# A nanobody against the helical face of an actinomycete sigma factor

A histidine sits in the middle of this site, on a helix lined with small hydrophobic residues and flanked by arginines. It belongs to an actinomycete sigma factor, and the binder was a 112-residue nanobody.

Target: MRLPWLRSVEPLAPPTHEELIRLVALGDEAAFAELYDAVAPRVFGLVRRVVRDPAQSQEVTQEVFLDIWTQAARFDADRGKAMAWILVIAHRRAVDRVRASQASRDRDLRQASRSTRKVTTTSRTPWKPPWTPNASARPWTP

Starting nanobody: EVQLVESGGGLVQAGGSLRLSCVASGINIRTAVLAWYRQPPGNERDWVATIYLGFTWYADSVKGRFTVSRDNAKNTLYLQMNSLEPEDTATYYCWDVDNDIWGQGTLVTVSS

Numbering is sequential along each chain, not by an antibody scheme. The structures were all computed, and every effect on binding reflects how a model judged the interface, not a measurement.

Initially, the nanobody's Tyr37, Trp47 and Trp95 surrounded the target's His91. CDR1 and CDR2 covered Ala84 and Val88, while CDR3 reached Arg42, Leu46 and Arg49. Each mutant was built on, and compared with, the best design so far, called the template. Mutations always refer to the nanobody.

## The CDR loops around Leu46, Ala84 and Val88

V97P ranked far lower than the starting design. Val97 in CDR3 had packed against the target's Leu46, and the mutant could not be placed with confidence. Proline removes a backbone NH and restricts the chain, which may have distorted the loop.

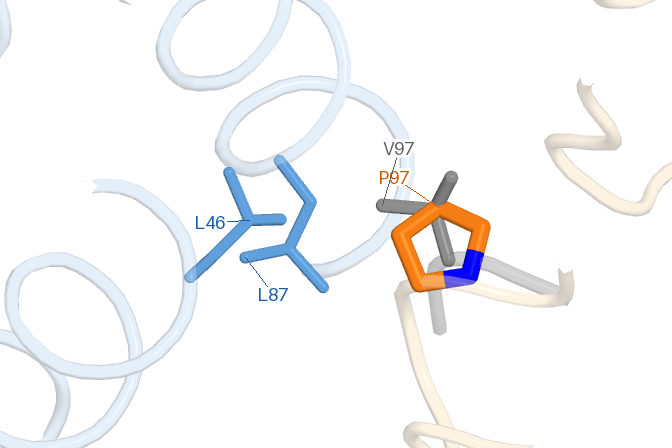
V97P laid onto the template's pose near Leu46 and Leu87, with the old side chain gray, the new one orange and target residues blue. In every panel, a dashed line is a polar contact in that particular model; the text counts only contacts that most of the models share.

V33A+D98F was predicted to be severely damaging. Val33 in CDR1 had covered the target's Ala84 and Val88, while Asp98 in CDR3 touched Ala84 and made a backbone hydrogen bond to Arg42. No reliable pose emerged. Alanine would cover less of that hydrophobic patch, but either mutation could have been responsible.

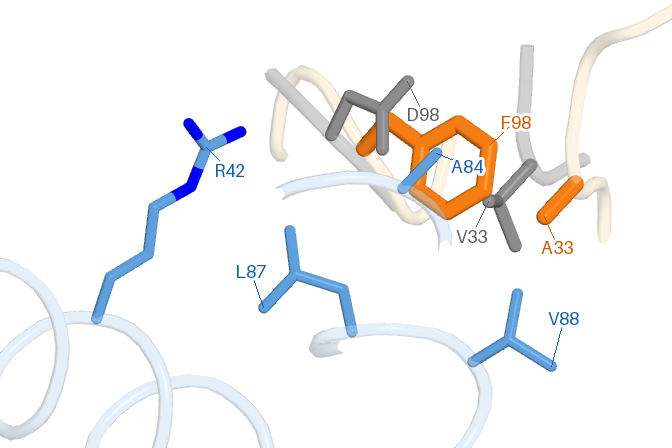
V33A+D98F beside the target's Arg42, Ala84, Leu87 and Val88.

With Y52H+F55Y, predicted affinity decreased sharply. In CDR2, Tyr52 had rested on the target's Ala84 and Val88, and Phe55 on Pro130. The mutant's position was uncertain. Both replacements were more polar, perhaps a poor match for these nonpolar partners.

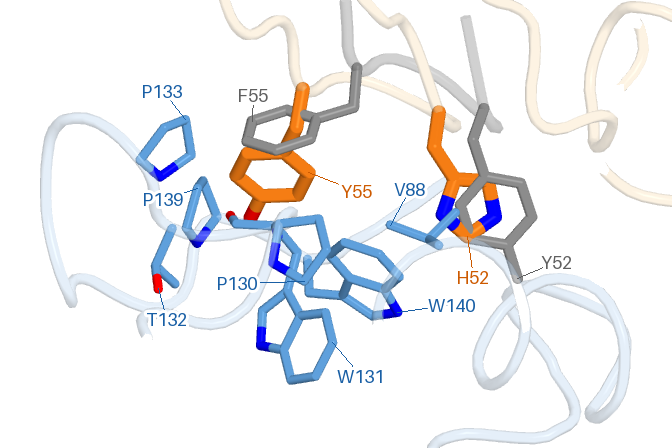
Y52H+F55Y near the target's Val88, Pro130 and Trp131.

L53Y+D100Q also ranked much lower, without a dependable pose. Leu53 in CDR2 had leaned on the target's Arg79, and Asp100 in CDR3 had formed a salt bridge with Arg49. Glutamine cannot supply that charge, though the bulkier tyrosine may have mattered too.

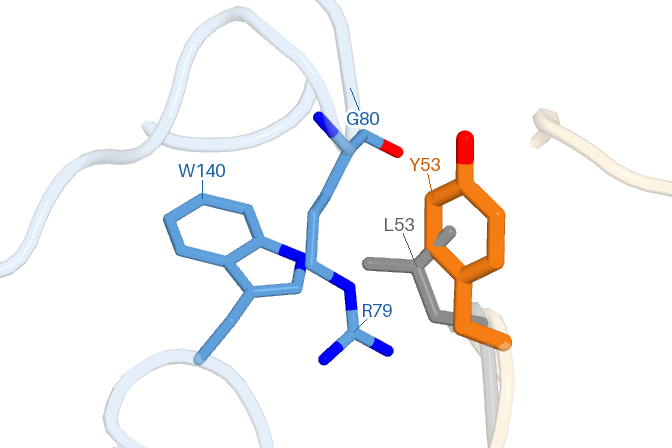
L53Y, laid onto the template's pose, near the target's Arg79, Gly80 and Trp140.

Y52F+D98N ranked lower, though less drastically. It removed the hydroxyl from the ring lying on Ala84 and Val88, and a negative charge near the target's Arg42. The complex was too uncertain to show which loss counted.

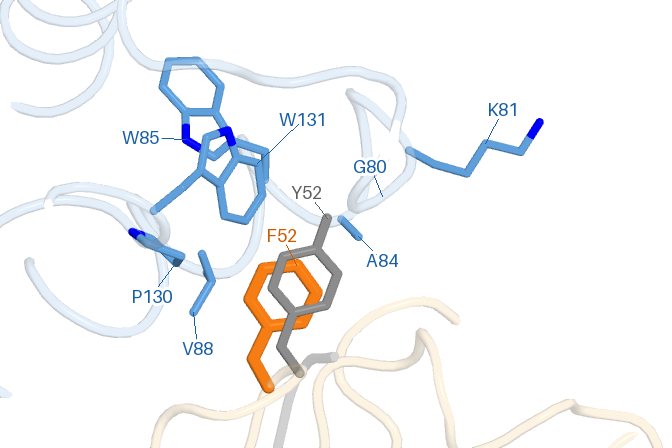
Y52F near the target's Ala84, Trp85 and Val88.

## The surface around His91 and its neighbours

For V33Q+A35T, predicted affinity fell steeply, and no convincing pose was found. Val33 had sat on Ala84 and Val88, while Ala35, also in CDR1, only grazed the target's His91. Larger, more polar side chains may have crowded this close approach to the helix.

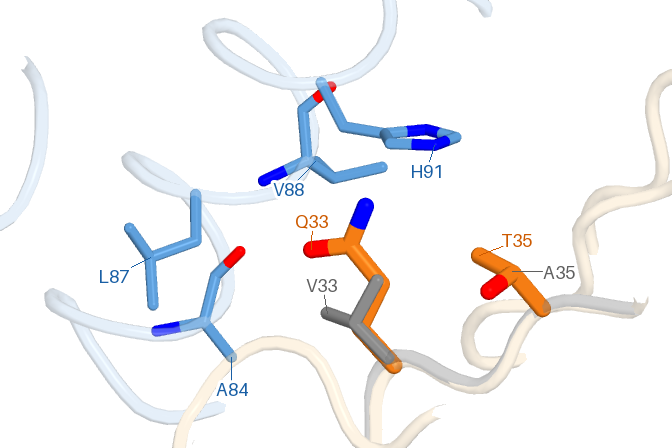
V33Q+A35T, laid onto the template's pose, facing the target's Ala84, Leu87, Val88 and His91.

T31E+W95Q was predicted to be highly damaging. Thr31 in CDR1 had merely brushed the target's Arg79 and Ala84, whereas Trp95 in CDR3 spanned Leu46, Arg49, Val50 and His91. The mutant had no trustworthy placement. Losing the broad indole was the likelier cause, although it was never tested alone.

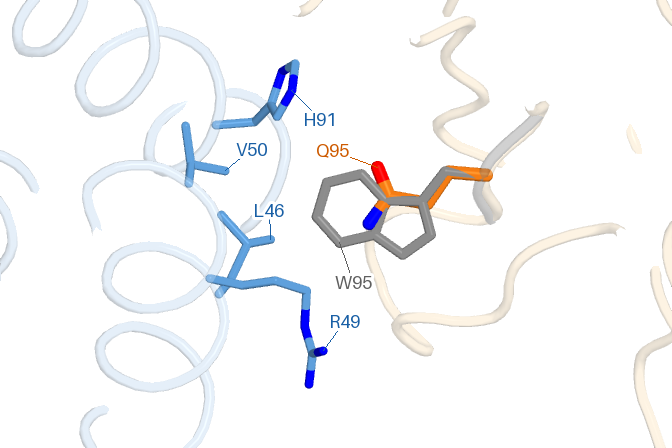
W95Q, laid onto the template's pose, among the target's Leu46, Arg49, Val50 and His91.

T31F+D98F ranked lower than the template. Phe31 found no steady partner. Phe98 kept the backbone hydrogen bond to Arg42 and packed on the target's Met83 and Leu87 instead of Ala84. A ring could therefore fit there, but its packing may not have repaid the loss of an acid near the arginine.

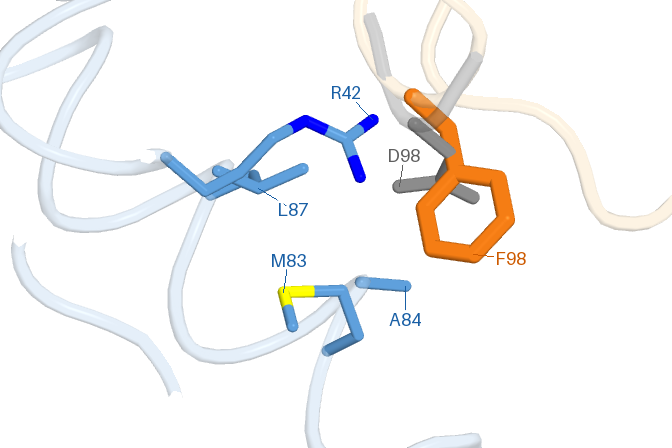
D98F beside the target's Arg42, Met83, Ala84 and Leu87.

## CDR2 between the helix and the proline-rich tail

L53P+F55R brought a large decrease in predicted affinity and left the pose unresolved. Leu53 had contacted the target's Arg79, and Phe55 its Pro130. Proline could have bent CDR2, while arginine replaced a ring with a positive charge facing an already basic target.

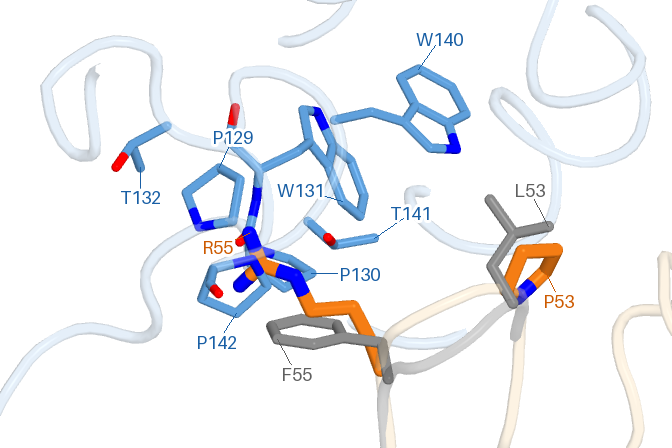
L53P+F55R, laid onto the template's pose, near the target's Pro130, Trp131 and Trp140.

Y52V+F55K ranked far lower as well, with no credible complex. It removed the rings that had met Ala84, Val88 and Pro130. A short valine and a charged lysine presumably could not replace those flat surfaces.

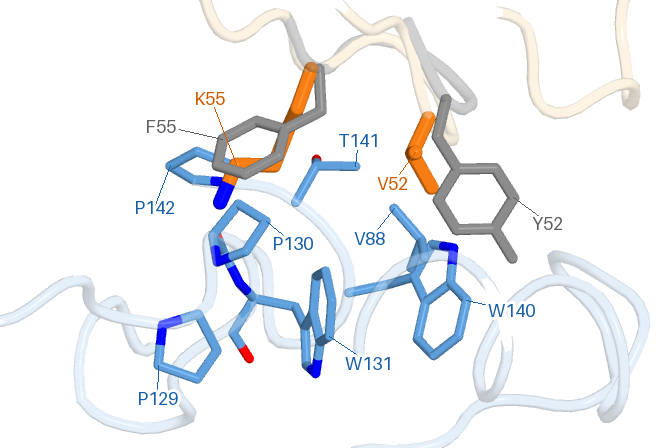
Y52V+F55K, laid onto the template's pose, near the target's Val88, Pro130 and Trp131.

Y52E alone was predicted to be very damaging. The pose was again uncertain, but this time a single mutation was responsible. Exchanging the ring on Ala84 and Val88 for a carboxylate probably put a charge where the target offered mainly hydrocarbon.

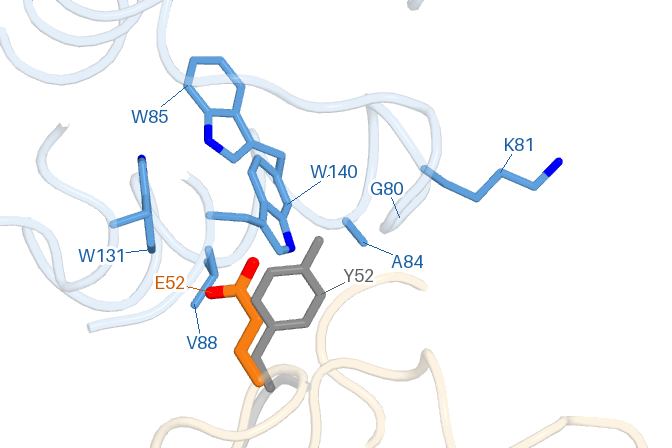
Y52E, laid onto the template's pose, near the target's Ala84, Trp85 and Val88.

Y52W+D100N ranked higher and became the template. Trp52 kept the contacts with Ala84 and Val88 and also reached the target's Trp85. Asn100 still packed on Arg49, with a hydrogen bond replacing the salt bridge. Meanwhile, the nanobody's Asp98 gained a salt bridge to Arg42 and packing on Leu87. The larger ring plausibly filled the patch better, though the two mutations were not separated.

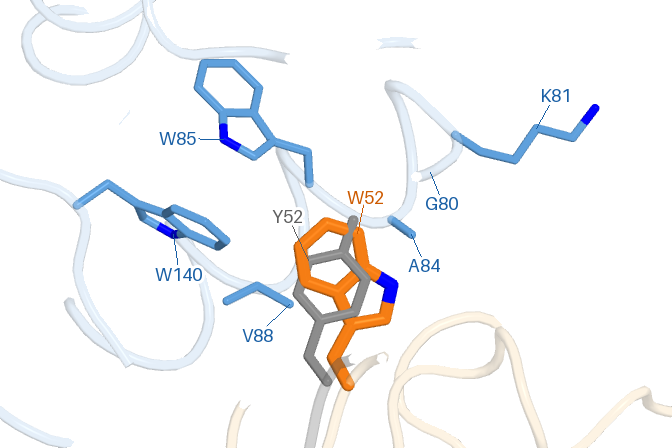
Y52W beside the target's Ala84, Trp85 and Val88.

## The arginine rim and adjoining aromatic contacts

On that template, G54D+N100D was predicted to be advantageous and was carried forward. Gly54 in CDR2 had made no lasting contact, whereas Asp54 formed a salt bridge with the target's Arg79. Restoring Asp100 recovered the bridge to Arg49, and Leu53 picked up the target's Trp140. Both acids complemented the basic rim, so either could have driven the gain.

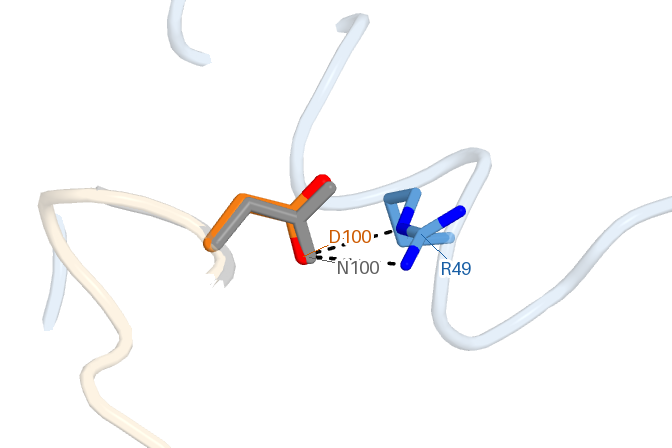
N100D beside the target's Arg49, with the previous binder laid onto the new pose.

W52F+V97R ranked far below the new template and could not be positioned reliably. Trp52 had been contacting the target's Ala84, Trp85, Val88 and Trp140, and Val97 its Leu46. The smaller ring would cover less, and arginine would bring positive charge to a hydrophobic spot near Arg42 and Arg49.

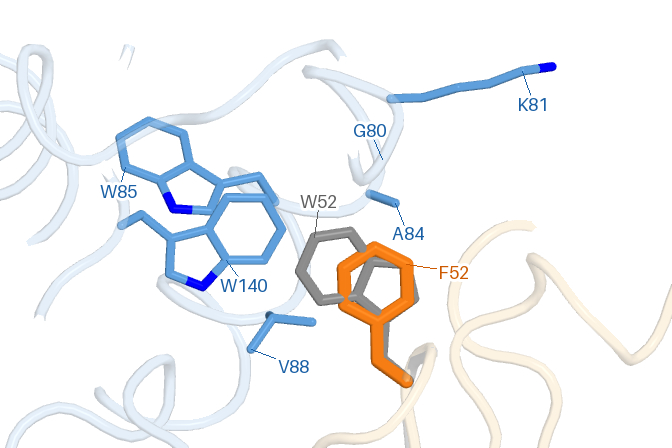
W52F, laid onto the template's pose, near the target's Ala84, Trp85, Val88 and Trp140.

W57R decreased predicted affinity greatly. Trp57 in CDR2 had packed on the target's Val88 and Arg92. Arg57 kept Arg92 and formed a salt bridge with the target's Asp96, but left Val88 and sat close to the like-charged Arg99. The nanobody's Trp52 and Leu53 also lost Trp140. A new hydrogen bond from Thr50 to the target's His91 and a bridge from Asp60 to its Arg99 did not compensate, suggesting that packing mattered more than added polar contacts.

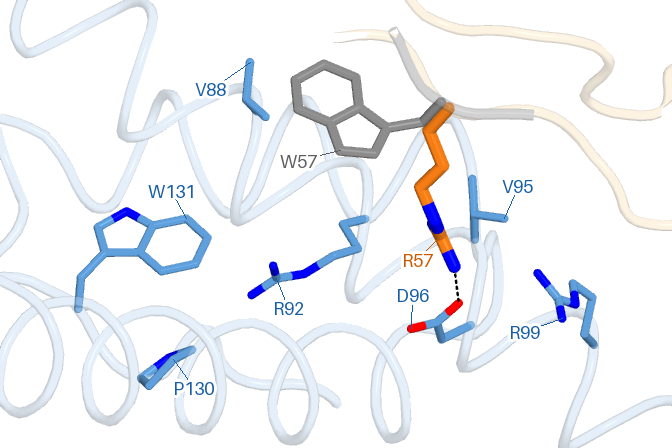
W57R among the target's Val88, Arg92, Asp96 and Arg99.

D98E increased predicted affinity and was kept. Glu98 retained the backbone hydrogen bond to Arg42 and the packing on Leu87, and added Ala84, but lacked Asp98's salt bridge to Arg42. In CDR2, Trp52 and Phe55 gained the target's Pro130, and Trp57 gained Trp127 while leaving Arg92. Asp54 lost its bridge to Arg79. The longer side chain may have reseated the nanobody, exchanging ion pairs for packing.

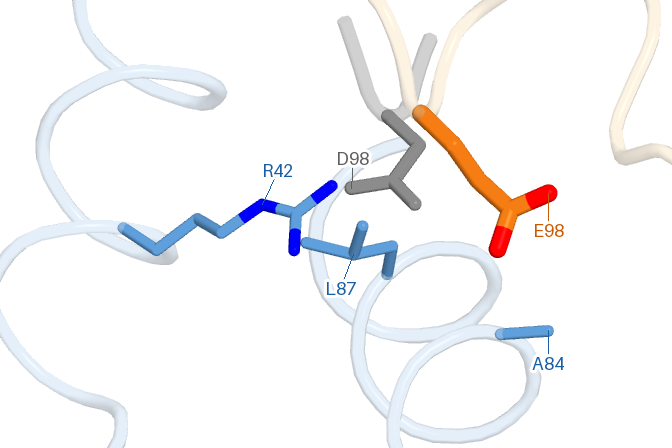
D98E beside the target's Arg42, Ala84 and Leu87.

## The whole interface

The best design carried Y52W+G54D+D98E, with position 100 back to aspartate. It ranked far higher than the start, and its interface was predicted with confidence.

Final nanobody: EVQLVESGGGLVQAGGSLRLSCVASGINIRTAVLAWYRQPPGNERDWVATIWLDFTWYADSVKGRFTVSRDNAKNTLYLQMNSLEPEDTATYYCWDVENDIWGQGTLVTVSS

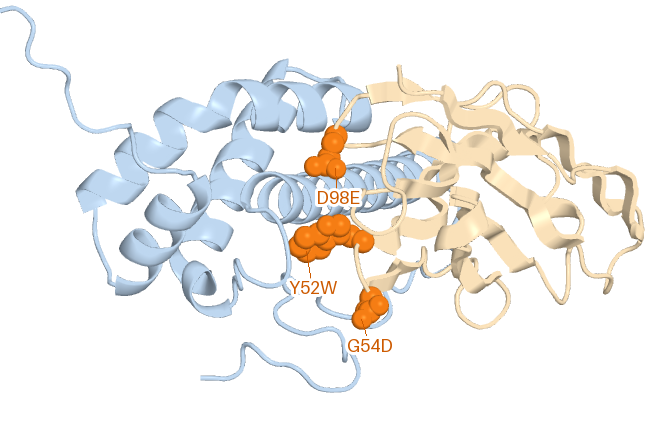
The final complex, with the target pale blue, the nanobody pale orange and side chains that differ from the start as orange spheres.

The predictions favored a hydrophobic, largely aromatic centre. The nanobody's Val33 and a large ring at 52, tryptophan in the best design, covered the target's Ala84 and Val88. Phe55 and Trp57 extended this surface to Pro130 and the neighbouring tryptophans, while Trp95 and Val97 covered Leu46. Framework Tyr37 and Trp47 held the target's His91, though neither was varied.

At the rim, the predictions favored acids: glutamate at 98, apparently helped by its packing, and aspartate at 100 facing Arg49. The unvaried Asp60 paired with Arg99, while the value of Asp54 remained uncertain. The clearest things to avoid were proline at 97, glutamate at 52 and arginine at 57. More broadly, every mutant that exchanged an interface ring for a charged or small side chain ranked far lower, even when it gained a salt bridge.